The target is a glycosyltransferase 2-like domain-containing protein from Neisseria gonorrhoeae.

Target sequence: MQPLVSVLICAYNVEKYFAQSLAAVVNQTWRNLDILIVDDGSTDGTLAIAKDFQKRDSRIKILAQAQNSGLIPSLNIGLDELAKSGGGEIYCAHRCRRYCLPRLD

Starting nanobody, numbered sequentially along the chain: QVQLVESGGGLVQPGGSLRLSCAASGSTSGLNTMGWYRQAPGEQRESVASMFGDDYPLYADSVKGRFTISRDNAKNTVALQMNSLKPEDTAVYYCHAVRYRGKRADDYWGQGTQVTVSS

Backbone model:
Amino acid sequence: MQPLVSVLICAYNVEKYFAQSLAAVVNQTWRNLDILIVDDGSTDGTLAIAKDFQKRDSRIKILAQAQNSGLIPSLNIGLDELAKSGGGEIYCAHRCRRYCLPRLD
Amino acid sequence: QVQLVESGGGLVQPGGSLRLSCAASGSTSGLNTMGWYRQAPGEQRESVASMFGDDYPLYADSVKGRFTISRDNAKNTVALQMNSLKPEDTAVYYCHAVRYRGKRADDYWGQGTQVTVSS
């Protein structure tokens, strides 16, 4: 039985790369994931991509902000949401081009 | 405004192969994602394989290594090569396409094609 790992992804206007990034997370060999996407008010297809992945993977939850507030506020929003659930280790993605892959030793 | 027509379903023995094809017609400009869902009797519709853009396939765990999705954007077609078929793959298979319009996604569905895997 694998312990739960929470993955926090903050995203803003990364439609060109976001599907690749999400596919990499969804396809991790560690399967017991809780994936929280914080969309920081994207104006491109970023949120639609997130919703498409959510339809295909029930581990994905989305928090969509009405407008961009920046990376640090988005991280705090995501961490507060994950704290409500309790659970395991949390891994963060900084931006779509660089995101935290869980190191699940 | 977008019509999806599936073909290639049928009856096959376990271990066999089928290739599904789906053609999109109508207002097809800007279709970003094309793929396949399936639904067995009494079950919920589930994603089988999706191609995000041209290059990013995503497969359900139950079909990885057996099914291959491919897409031809010039012809607005998507195909699903299904190998090593099992009775558990028996379902109606639906072509699915998505157009992203800013924050929203418009979903389009075919009418489905039956795949039956039986001895």

All structures and outcomes here were computed, and none was measured.

## Round 1: S50V + D107N

Against the starting design, S50V + D107N was predicted to make a poorer binder. In CDR2, S50 had hydrogen-bonded to target R56, which valine's side chain cannot do. In CDR3, D107 had formed a salt bridge with target K55, though near the like-charged D52. The variant had no reliable pose, and either replacement could have been responsible.

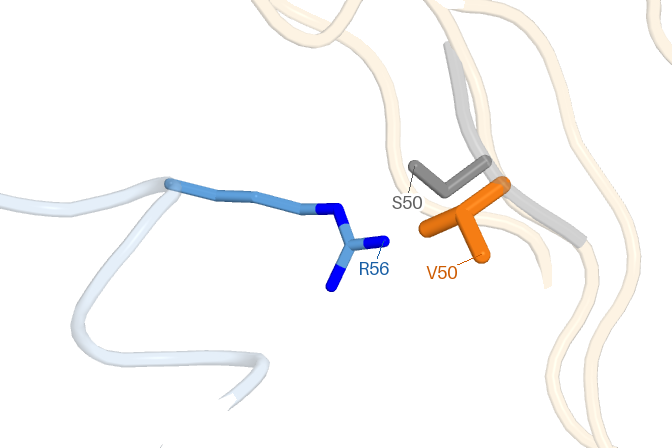
S50V beside target R56, with the old side chain gray, the new one orange and target residues blue. The close-ups each come from a single predicted structure, whose polar contacts are dashed; the description keeps to bonds found in a majority of the models.

## Round 2: V98A + G102Y + K103G

These replacements decreased predicted affinity. All three CDR3 residues had only grazed the target, V98 at D52 and the others around T43 and D44. No dependable pose emerged, and such light contacts did not explain the loss.

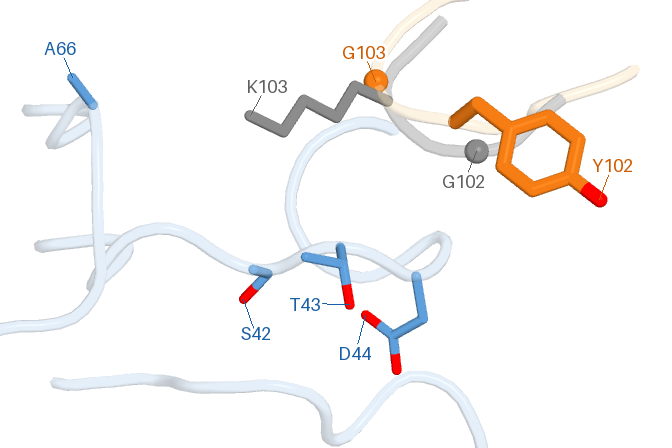
G102Y + K103G overlaid on the earlier pose, with target S42, T43, D44 and A66.

## Round 3: D107H

In the D107H variant, predicted recognition was poorer than in the working design. Histidine removed a negative charge near target D52 but also the salt-bridge partner for K55. That trade may have been unfavorable here, although the variant could not be placed with confidence.

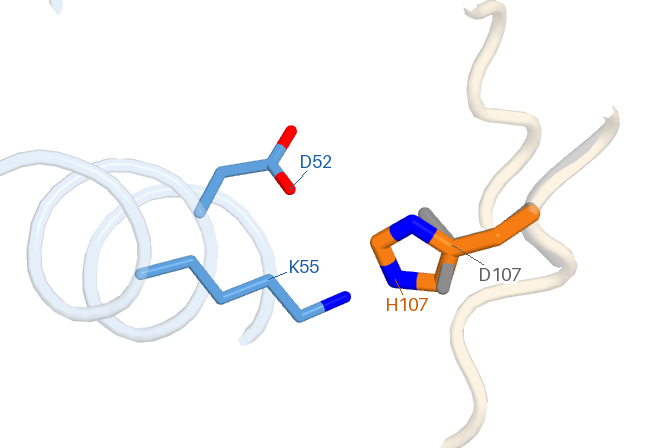
D107H overlaid on the earlier pose, with target D52 and K55.

## Round 4: Y56R + R104H

This pair was predicted to make a poorer binder. Binder Y56, in CDR2, had rested against target Q20, while R104, in CDR3, had brushed A48. Losing the flat aromatic surface was a possible cause, but the pose was uncertain and the two effects inseparable.

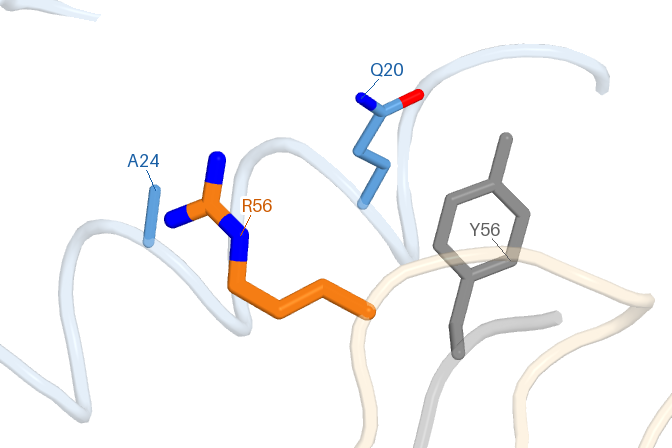
Y56R with target Q20 and A24.

## Round 5: T33K

T33K lowered computed affinity. This CDR1 threonine had lightly touched target D52 and R56. A long, positive lysine might have been crowded or repelled by that arginine, though there was no trustworthy pose to check.

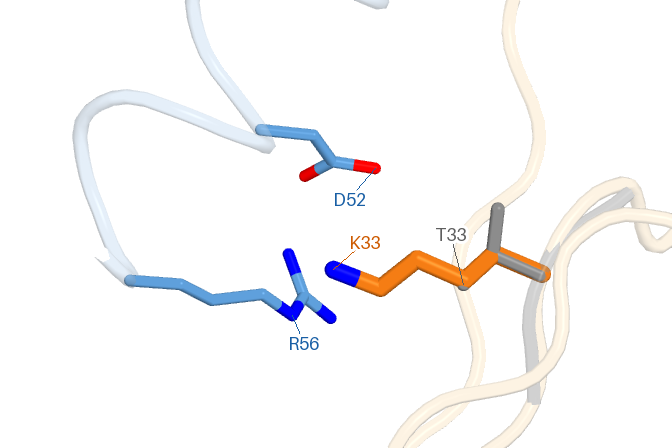
T33K overlaid on the earlier pose, with target D52 and R56.

## Round 6: R104G

With R104G, predicted recognition improved, and the variant became the working design. Arginine and glycine both merely grazed target A48, so direct contact did not explain the gain. Shedding a large, charged side chain may have let CDR3 settle more comfortably.

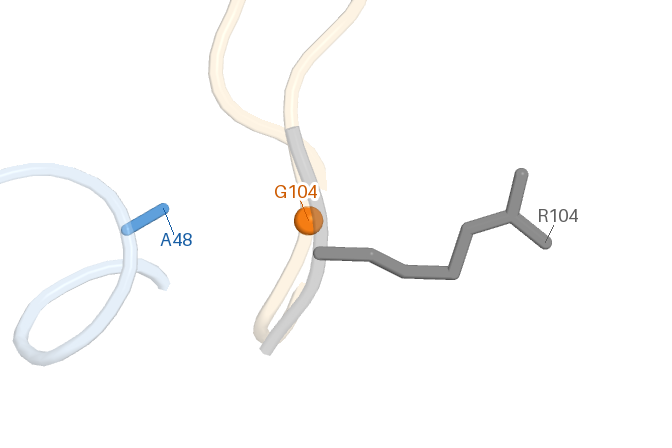
R104G beside target A48.

## Round 7: D107H

On the new working design, D107H was predicted to make a far poorer binder. D107 no longer had a steady target contact, yet replacing it left no credible pose. The contacts offered no explanation.

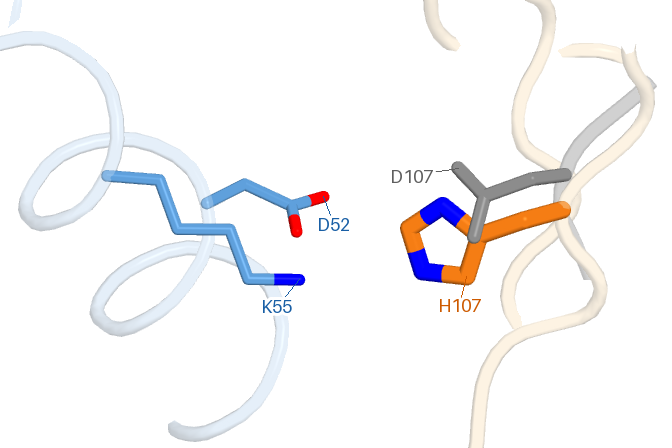
D107H with target D52 and K55.

## Round 8: L58Y + Y100N + K103Y

These replacements sharply decreased predicted affinity. L58, in CDR2, had lain against target V26, F53 and R56. Y100, in CDR3, had covered A48 and I49 and hydrogen-bonded to D52, whereas K103 had made only glancing contacts. The pose became unreliable, plausibly because two packing residues changed at once.

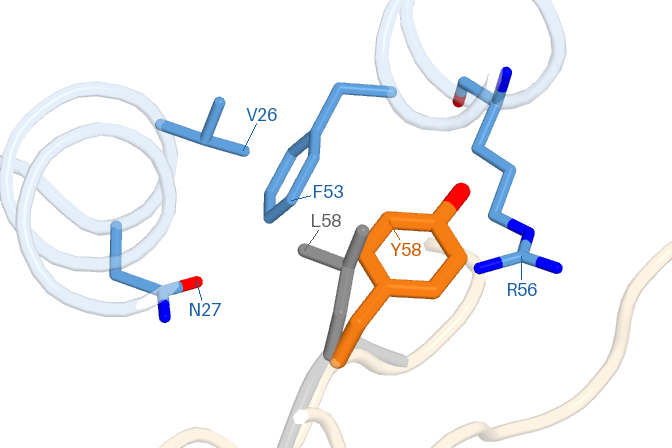
L58Y overlaid on the earlier pose, with target V26, N27, F53 and R56.

## Round 9: Y56R + G102N + G104S

In this variant, modelled recognition was poorer than in the working design. Y56 had both packed against and hydrogen-bonded to target Q20, but arginine found no steady partner. N102 settled against T43, and S104 still brushed A48. Elsewhere, binder S47 gained a hydrogen bond to target R56, while L58 left F53. The lost packing may have outweighed the gains.

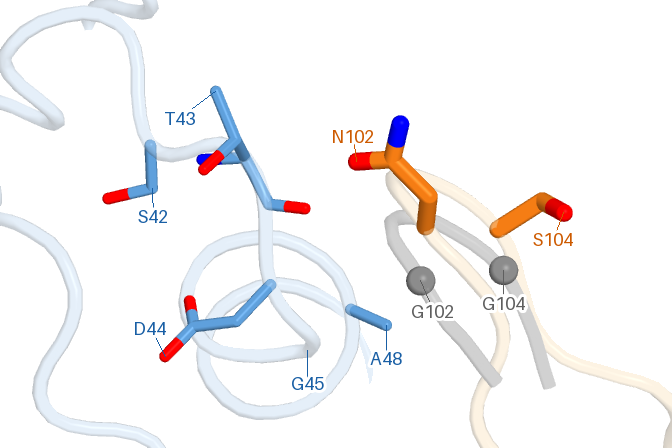
G102N + G104S with target S42, T43, D44, G45 and A48.

## Round 10: S50Y

S50Y was predicted to make a far poorer binder, with no convincing pose. Serine had sat against target R56 and hydrogen-bonded to it. Tyrosine also has a hydroxyl, but carries it much farther out. Together with S50V, this suggested a preference for something small and polar.

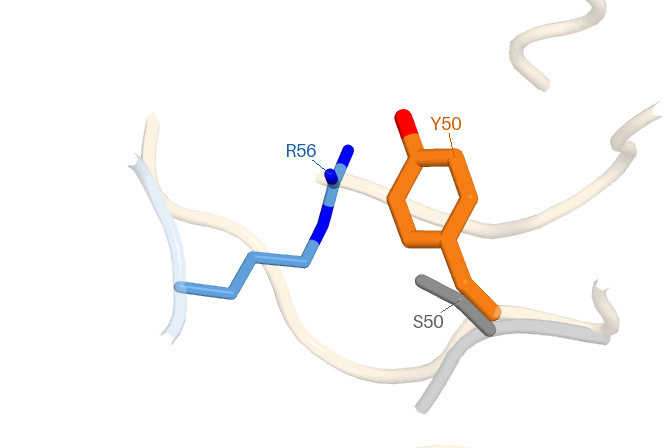
S50Y beside target R56.

## Round 11: F52Y + Y56Q

This pair greatly reduced computed affinity. Binder F52, in CDR2, had packed against target F53 and R56, where an added hydroxyl might have fitted badly. Glutamine at 56 could still form hydrogen bonds but lacked the ring that had rested on Q20. With the pose unresolved, neither explanation could be singled out.

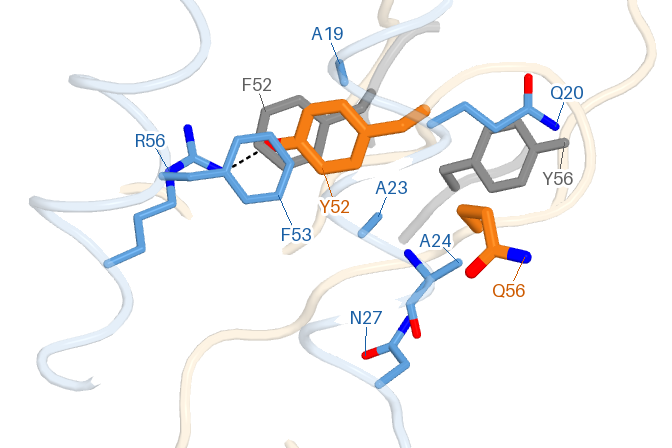
F52Y + Y56Q with target A19, Q20, A23, A24, N27, F53 and R56.

## Round 12: G53L + G102Y + K103Y

Predicted recognition was far poorer in this variant. Binder G53, in CDR2, had lacked a steady contact, while G102 and K103 had skimmed the target around D44. Three bulky side chains may have crowded the interface or distorted the loops, but no reliable pose was available to show it.

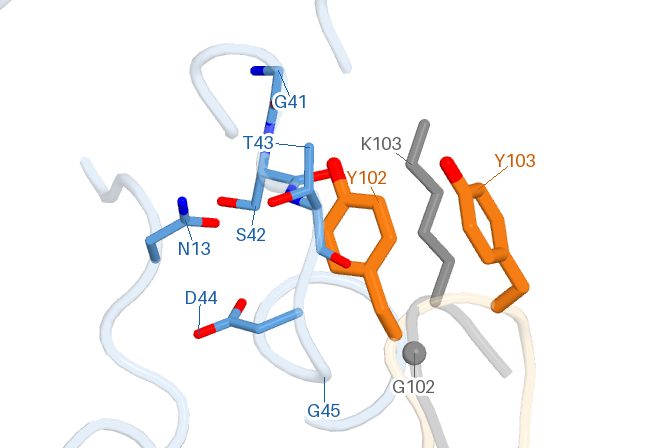
G102Y + K103Y overlaid on the earlier pose, with target N13, G41, S42, T43, D44 and G45.

## Round 13: T33A + G102A

This pair was predicted to make a better binder and was carried forward. Alanine at 33 gave up threonine's faint contacts with target D52 and R56. At 102, glycine had grazed D44 and G45, whereas alanine packed against D44. A methyl group may have suited this spot better than asparagine or tyrosine, though none was tested alone.

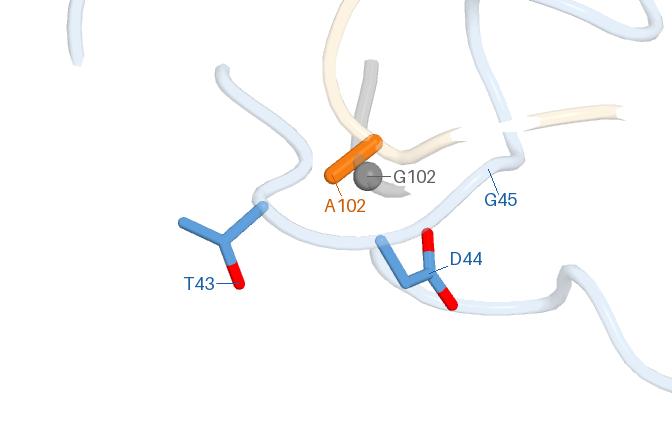
G102A with target T43, D44 and G45.

## Round 14: A33T + R101T + D107H

These replacements increased predicted affinity and entered the working design. The pose shifted, and the restored T33 now brushed target A19. In CDR3, T101 skimmed D44, G45 and A48 as arginine had. D107 had only grazed K55, but H107 hydrogen-bonded to D52, a natural acceptor for histidine.

Elsewhere, binder N32 gained a hydrogen bond to the backbone of target E15, and F52 left target R56 and gained Q20 and A23. The hydrogen bonds from S50 to R56 and from Y56 to Q20 disappeared. D107H alone had twice been unfavorable, so its effect probably depended on the surrounding sequence and pose. No single replacement could take the credit.

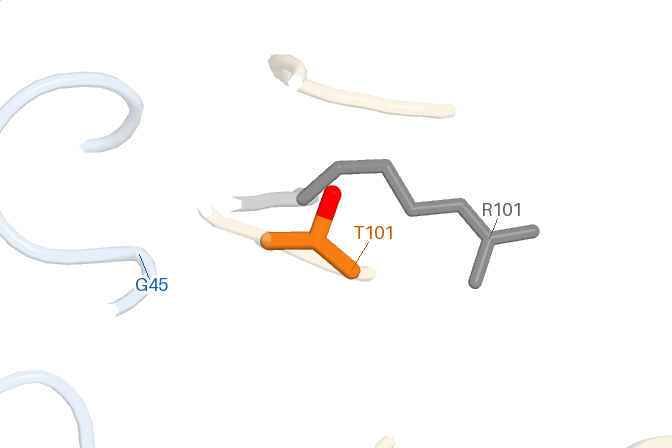
R101T beside target G45.

## Round 15: D55Y + Y100S

In this variant, predicted recognition was far poorer, and no secure pose remained. Binder D55, in CDR2, had formed a salt bridge with target R98, which tyrosine cannot do. Y100 had lain across A48, I49 and D52 and hydrogen-bonded to D52, a span too long for serine. Either loss could have mattered.

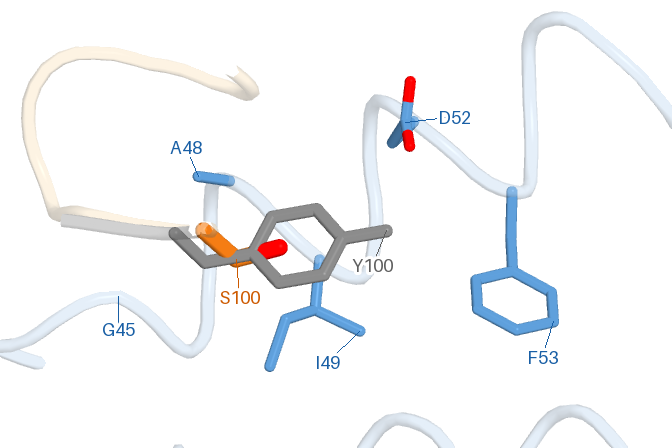
Y100S overlaid on the earlier pose, with target G45, A48, I49, D52 and F53.

## Round 16: G53L

G53L was predicted to make a poorer binder. Glycine had brushed target Q20, and leucine packed against K16. However, binder Y56 lost its packing with A24, and L58 with N27. The new contact apparently came at the expense of the rest of CDR2.

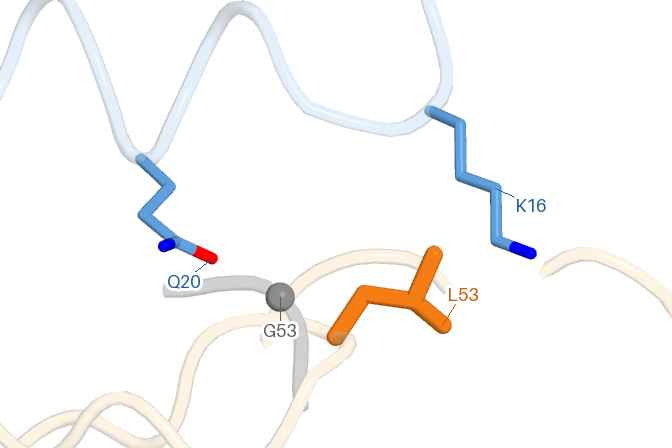
G53L with target K16 and Q20.

## The resulting design

The best design came from round 14 and carried R101T + G102A + R104G + D107H, all in CDR3. It was predicted to bind far better than the start, with moderate confidence in its interface.

Final sequence: QVQLVESGGGLVQPGGSLRLSCAASGSTSGLNTMGWYRQAPGEQRESVASMFGDDYPLYADSVKGRFTISRDNAKNTVALQMNSLKPEDTAVYYCHAVRYTAKGADHYWGQGTQVTVSS

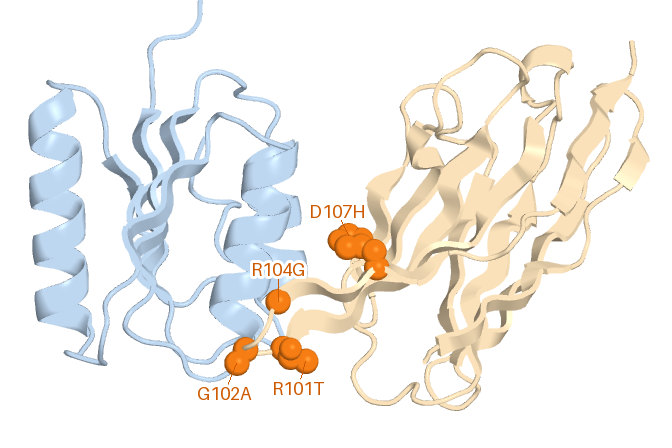
The final complex, with the target pale blue, the binder pale orange and side chains that differ from the start as orange spheres.

## What this target wants

The predictions favored aromatic and hydrophobic side chains against the target's helices. Binder F52 covered A19, Q20, A23 and F53; Y56 covered Q20, A23 and A24; and L58 met N27. Y100 lay over A48 and I49 and hydrogen-bonded to D52, which also contacted binder A105 and H107. Polar support came from binder D55, whose negative charge paired with target R98, and from N32 at the E15 backbone.

At the CDR3 tip, the predictions favored small, uncharged residues: glycine at 104 and, with less direct evidence, threonine at 101 and alanine at 102. Histidine at 107 was favored only alongside other changes, in the shifted pose.

They argued against lysine at 33, tyrosine at 50 and leucine at 53. From combined replacements, they also cautioned against bulky residues at 102, tyrosine at 103, and giving up the rings at 56 and 100.